# Design review: a nanobody against a *Salinigranum rubrum* acyl-CoA thioesterase

The target is an acyl-CoA thioesterase from *Salinigranum rubrum*, possibly one domain of the full protein.

Target sequence: MDQPDLHYESAVEIRYSDLDTFGHVNNAVYATLCEEARVDYFRDLFDLGVHDISFVVARAELDYRNAIPDVGDVTIAVGITGFGRTSFTMGYELRYADEVVATAETVQVAVDEAGEPIEVPDEWREVVAAARDRSDGV

Starting nanobody: EVQLVESGGGLVQPGGSLRLSCVGSGRIYDAFSMGWYRQAPGQEPEFLARIIGDTILKYADSVKGRFTISRDLAKSTVYLQMDYLKPEDTAVYYCNARFLRPRTDAWGQGTQVTVSS

Folding the sequences together gives this model.
Amino acid sequence: MDQPDLHYESAVEIRYSDLDTFGHVNNAVYATLCEEARVDYFRDLFDLGVHDISFVVARAELDYRNAIPDVGDVTIAVGITGFGRTSFTMGYELRYADEVVATAETVQVAVDEAGEPIEVPDEWREVVAAARDRSDGV
Amino acid sequence: EVQLVESGGGLVQPGGSLRLSCVGSGRIYDAFSMGWYRQAPGQEPEFLARIIGDTILKYADSVKGRFTISRDLAKSTVYLQMDYLKPEDTAVYYCNARFLRPRTDAWGQGTQVTVSS
């Protein structure tokens, strides 16, 4: 089964406070790294900040592959891999020193101020399609 | 390796018009979006406009209605049409290309626009 096209890639810094008593990144930090990558993704593809859109995470799955043993950069490939009417799915691949350390998938539901599901904006499909056309899968 | 070269700047009277061009070379066809920014002396850089393919993403409020971004994909060129220029528009204008994998920016060297009577 082919890995979905993850058309955005950035780096997030591991800080000393992210390390556990064994000197490895705490498992809970991986979810935080995915959230940071998601924020960056929306800013850079859609010009939207954290206050410009509203959604809730309905499901998250993480596979922990290798420990992150020190501070430094984690490279995160991320992208919207699918759309429902009110939901969208994102995939993540996290690398440290060129090794995959985790993969993840999240499902988000777009919501209004009252927390009620709303339709995902139609223009998001167009922006994602453009991002895939500009990303050269390898 | 991407290089961006802006042109079309110069001296213009208030109320006048200029059209800036930004020609890209190298891997410019891999850019996700293109944008225009400006910086006046002693000020922070200001976002002006951004385009994805042929679709305009956003204009800054300060230039909406006066400036128009457009693109000729075949020529790897993005344009900024500037109408009803004011002295406050005096700045160096920069072209930007944004890439997503990895996330990076490429910048031109800038072109001076001076609006003066």

The site combines a hydrophobic helical patch (Leu45, Val127, Ala130, Ala131) with a strand (Tyr8, Glu9), bordered by charged residues such as Asp44 and Arg134. Numbering is sequential along each chain, not by an antibody scheme. Every structure and binding outcome here is computed, not measured.

In the starting nanobody, the first baseline, Phe32 of CDR1 covers the patch, Ile52 of CDR2 meets target Val127, and the Ala31 backbone hydrogen-bonds to target Arg134. In CDR3, Leu100 and Arg103 pair their backbones with target Glu9, and Arg103 forms a salt bridge with target Asp44.

## 1. I52R/P102V

I52R/P102V ranks far worse than the baseline, and no reliable pose emerges. Binder Ile52 rests on target Val127, whereas Pro102 only grazes target Glu9. A charge on the hydrophobic patch is a plausible cause, though the replacements are not separated.

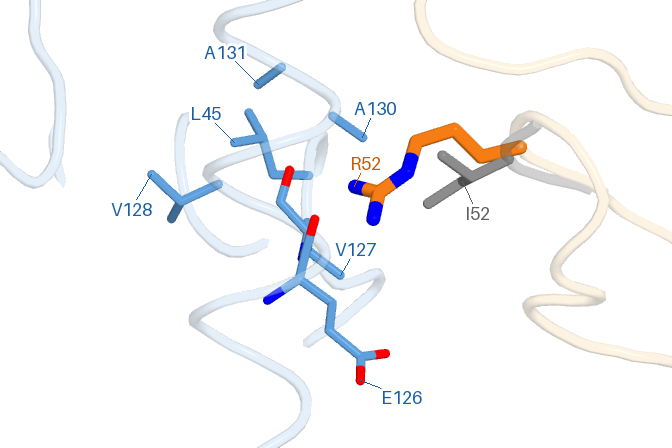
I52R overlaid on the baseline pose, with the old side chain gray, the new one orange, and target residues including Leu45 and Val127 blue. Each close-up shows one of several predicted models, with close polar atoms joined by dashes; the text counts only contacts that most of the models share.

## 2. G53Y/T55S

G53Y/T55S is a better predicted binder and becomes the baseline. Where glycine had no stable contact, binder Tyr53 lies against target Ala130, Ala131 and Arg134; position 55 stays unengaged. Binder Lys58 gains a salt bridge to target Glu123, while Phe32 and Leu100 release target Ala130 and Ala131, respectively. The ring may help by covering exposed helix surface, although Ser55 could also contribute.

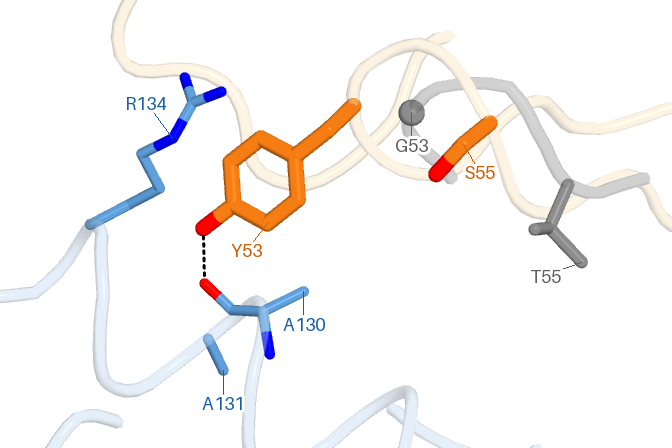
G53Y/T55S with target Ala130, Ala131 and Arg134.

## 3. F32M/R103H

With F32M/R103H, predicted binding is weaker. Binder Met32 keeps target Leu45 but loses Val127. His103 preserves the strand pairing, yet trades the salt bridge to target Asp44 for a hydrogen bond, as expected of a mostly neutral side chain. Either loss might outweigh new packing by binder Arg98 and Arg101.

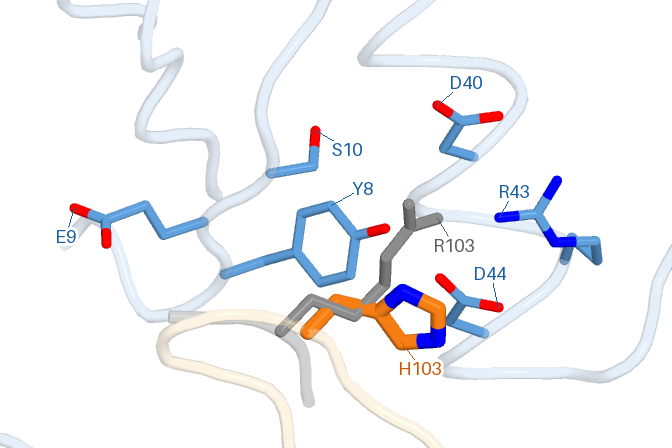
R103H beside target Tyr8, Glu9 and Asp44.

## 4. F32M/I52W

The predicted effect of F32M/I52W is strongly negative, with no dependable placement of the nanobody. In the baseline, binder Phe32 sits on target Leu45 and Val127, which Ile52 only brushes. Tryptophan may be too bulky for this shared space, particularly alongside a changed neighbor.

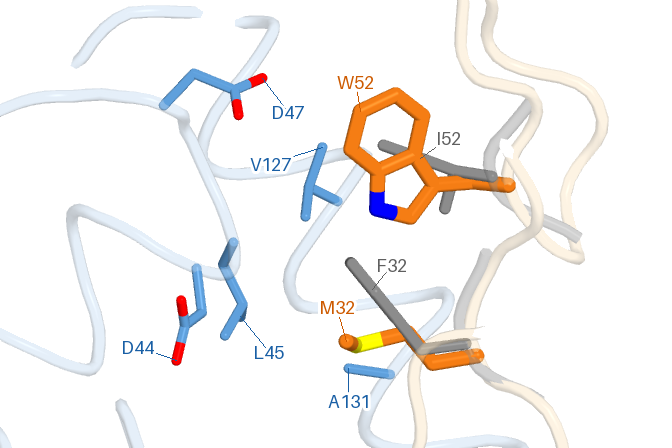
F32M/I52W overlaid on the baseline pose near target Leu45, Asp47 and Val127.

## 5. Y53H/R103Y

Y53H/R103Y is a much poorer predicted binder. The smaller, more polar His53 retains target Arg134 but leaves Ala130 and Ala131, although binder Phe32 picks up the former. Tyr103 keeps its packing and backbone pairing but cannot form a salt bridge with target Asp44. Lost coverage and lost charge may both matter.

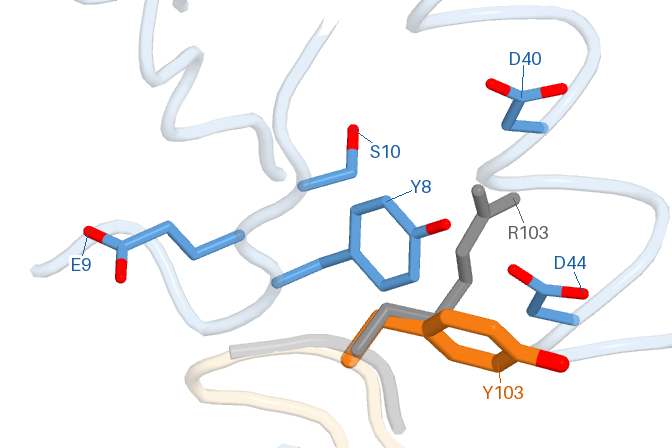
R103Y with target Tyr8, Glu9 and Asp44.

## 6. K58I/L100K

Predicted binding is far weaker for K58I/L100K, and its pose is uncertain. Isoleucine cannot reproduce binder Lys58's salt bridges to target Asp47 and Glu123. Lysine at 100 meanwhile puts a charge where leucine nestles against target Tyr8 and Leu45. Either could be costly.

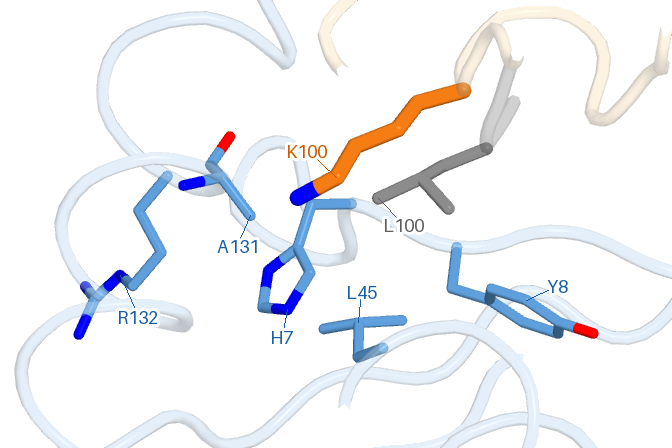
L100K overlaid on the baseline pose near target Tyr8, Leu45 and Ala131.

## 7. R98Y/P102K

R98Y/P102K ranks far worse. Binder Tyr98 hydrogen-bonds to target Asp44, whose backbone Arg98 held, and position 102 still only skims target Glu9. The losses in this step lie elsewhere: binder Arg103 gives up its pairing with target Glu9 and its packing against Asp44, and Phe32 leaves target Val127. This suggests that CDR3 sits less well.

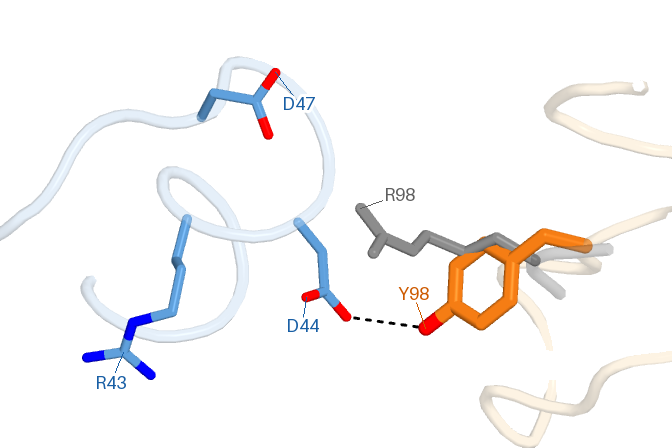
R98Y beside target Arg43, Asp44 and Asp47.

## 8. Y53G/T104P

Y53G/T104P has a negative predicted effect. Without the ring, binder position 53 scarcely reaches target Arg134, and position 104 still has no lasting contact. The pose shifts, restoring some starting contacts but pulling binder Arg103 off target Tyr8 and Glu9. This fits a useful role for Tyr53, though proline may also distort CDR3.

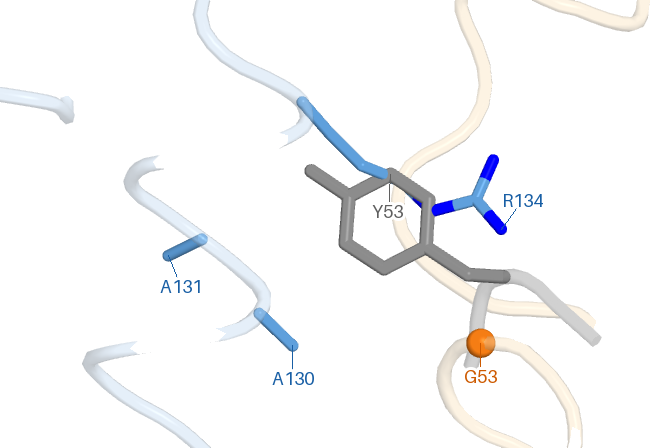
Y53G with target Ala130, Ala131 and Arg134.

## 9. K58L/L100N

K58L/L100N makes a far poorer predicted binder that cannot be placed reliably. As in step 6, binder position 58 loses a charge facing acidic residues, and position 100 turns polar beside target Tyr8 and Leu45. Their individual costs remain unresolved.

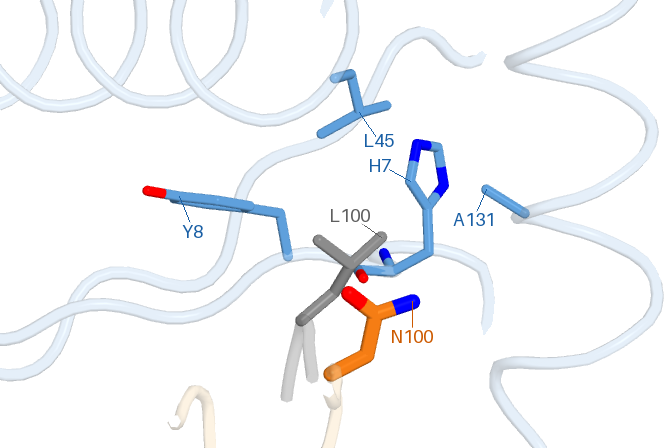
L100N overlaid on the baseline pose near target Tyr8 and Leu45.

## 10. F32E/R103Y

For F32E/R103Y, predicted binding is much weaker, with no convincing pose. Glutamate probably suits target Leu45 and Val127 poorly, since burying a carboxylate is expensive. Tyrosine also removes the charge with which binder Arg103 engages target Asp44.

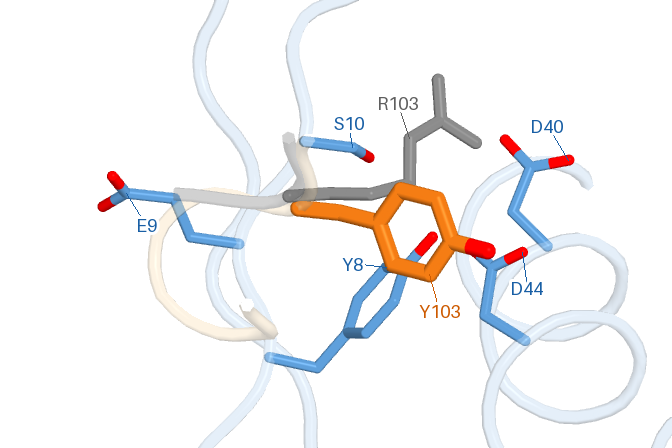
R103Y overlaid on the baseline pose near target Tyr8, Glu9 and Asp44.

## 11. F32L/T104S

The predicted effect of F32L/T104S is positive, and both replacements join the baseline. Binder Leu32 keeps target Leu45 and exchanges Val127 for Ala130 and Ala131, while binder Ile52 settles against target Leu45, Phe46 and Asp47. In return, Tyr53 leaves target Ala131, Lys58 loses its bridge to target Glu123, and Arg98 releases the target Asp44 backbone. A smaller hydrophobe may let CDR2 seat closer. Ser104, like threonine, makes no stable contact, but could act indirectly.

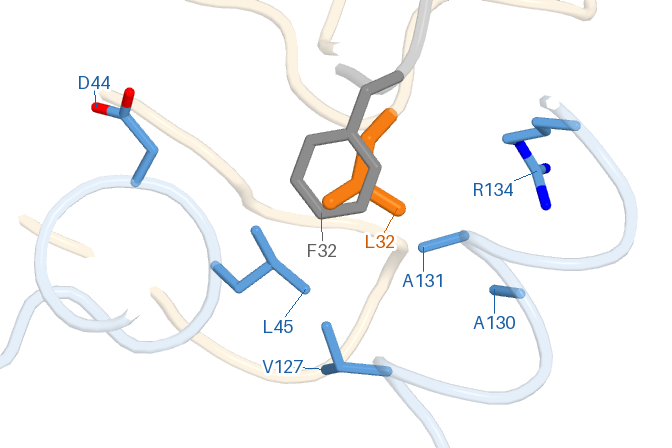
F32L among target Leu45, Val127, Ala130 and Ala131.

## 12. I28V/L100Y

I28V/L100Y ranks far worse than the new baseline and yields no trustworthy pose. Binder Ile28 has no persistent contact, so suspicion falls on position 100, where tyrosine may not fit leucine's space against target Tyr8 and Leu45.

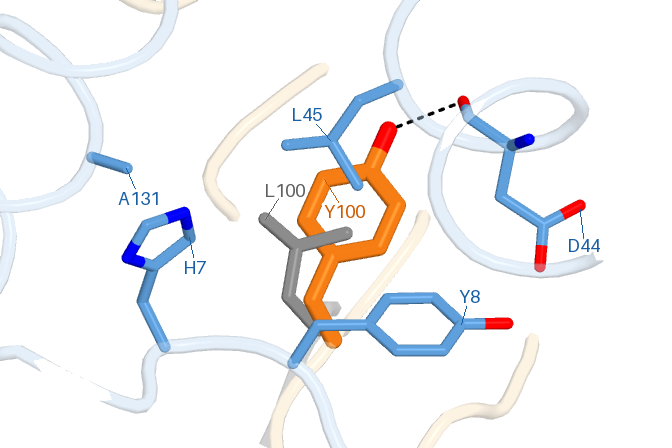
L100Y with target Tyr8, Asp44 and Leu45.

## 13. R98F/R103N

R98F/R103N has a large negative predicted effect, leaving the pose unresolved. Both binder arginines form salt bridges with target Asp44 in the baseline. Neutral replacements probably leave that acid without a compensating charge.

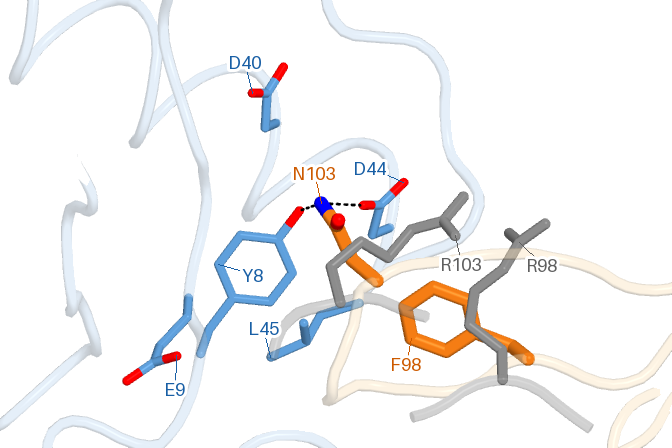
R98F/R103N with target Tyr8, Glu9 and Asp44.

## 14. A31L/I52L

A31L/I52L is a much poorer predicted binder, without a reliable pose. Binder Ala31 only brushes target Arg134, while Ile52 fits against target Leu45, Phe46 and Asp47. Added bulk or altered branching could interfere, but the contacts do not explain so large a drop.

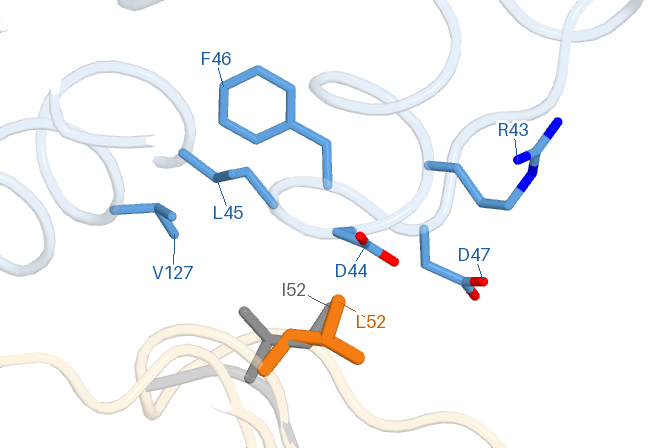
I52L overlaid on the baseline pose near target Leu45, Phe46 and Asp47.

## 15. D30W/R101F

Predicted binding becomes far weaker with D30W/R101F, and placement is uncertain. Binder Asp30 hardly meets target Arg134, but Arg101 lies along target His7 and Glu9 and hydrogen-bonds to the Leu6 backbone. A phenyl ring offers no such bond, and the bulky tryptophan may add its own penalty.

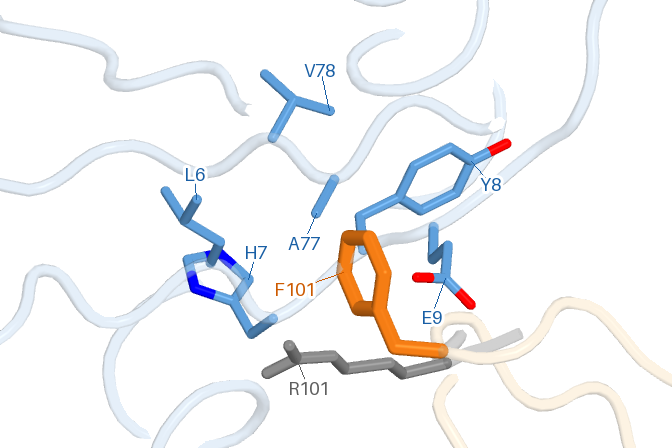
R101F overlaid on the baseline pose near target Leu6, His7 and Glu9.

## 16. D30Y/L32Q

D30Y/L32Q ranks far worse. Binder Tyr30 gains packing against target Arg134 and Asp136, but Gln32 swaps leucine's hydrophobic contacts for a hydrogen bond to the target Leu45 backbone. CDR2 loses contacts with target Phe46 and Asp47, and target Arg134 gains a salt bridge to binder Asp54 while nearing the like-charged binder Arg71. The additions apparently cannot offset the lost packing.

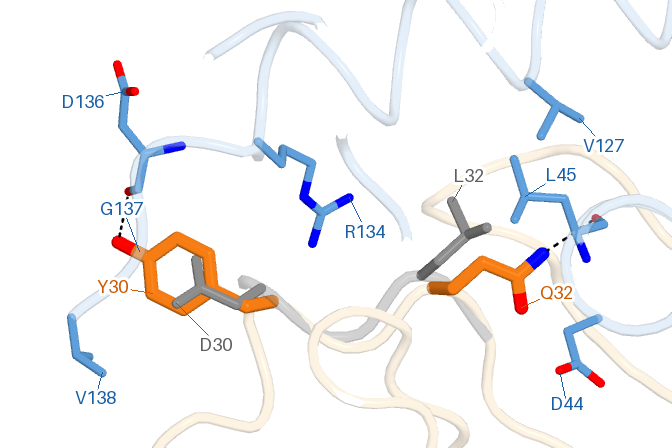
D30Y/L32Q with target Leu45, Val127, Arg134 and Asp136.

## 17. L100D/R103S

The predicted effect of L100D/R103S is strongly negative, and no credible pose results. Aspartate places a charge where binder Leu100 meets target Tyr8 and Leu45, while serine forfeits Arg103's bridge to target Asp44. A more negative CDR3 probably suits this acidic region poorly.

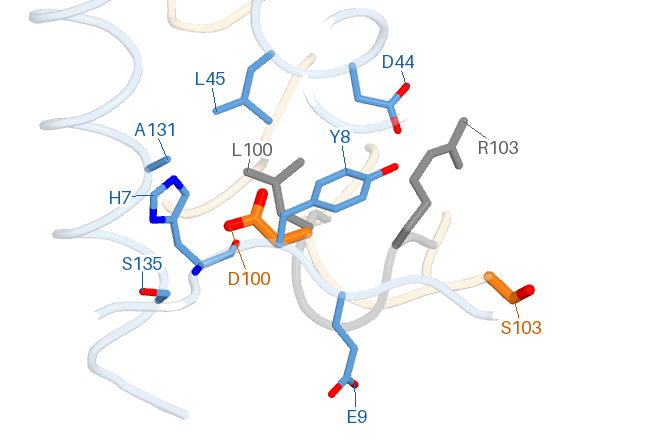
L100D/R103S overlaid on the baseline pose near target Tyr8, Glu9, Asp44 and Leu45.

## The resulting design

The best design carries F32L/G53Y/T55S/T104S, from steps 2 and 11. It ranks better than the start, and its interface is predicted with moderate confidence.

Final sequence: EVQLVESGGGLVQPGGSLRLSCVGSGRIYDALSMGWYRQAPGQEPEFLARIIYDSILKYADSVKGRFTISRDLAKSTVYLQMDYLKPEDTAVYYCNARFLRPRSDAWGQGTQVTVSS

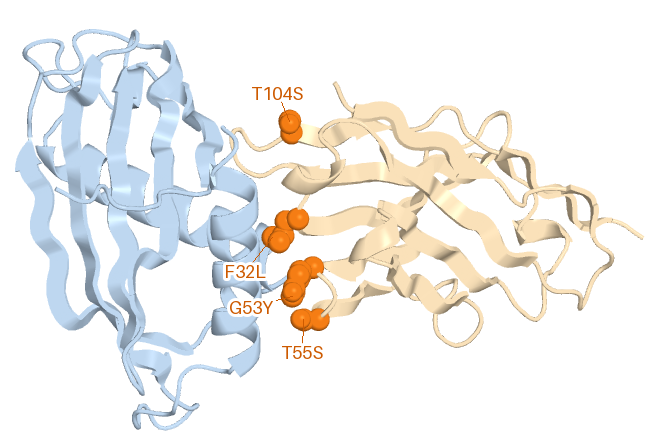
The final complex, with the target pale blue, the binder pale orange and the side chains changed from the start as orange spheres.

## What this target wants

On the helical patch, the predictions favor compact hydrophobic side chains at binder positions 32 and 52, with Tyr53 across target Ala130 and Arg134. Around them in the final model, binder Tyr29 engages target Asp133 and Arg134, Ser55 hydrogen-bonds to target Glu126, and Ile56 rests on target Phe46 and Glu123.

Along the strand, they favor CDR3 backbone pairing with target Glu9, leucine at 100 against target Tyr8 and Leu45, and arginine at 101. The acidic rim is best matched by positive charges: binder Arg98 and Arg103 for target Asp44, and Lys58 for target Asp47.

The predictions disfavor polar or charged residues at binder positions 32, 52 and 100, large aromatics at 52 and 100, and removal of the basic side chains. Because every replacement is tested with a partner, these preferences are inferences rather than isolated effects.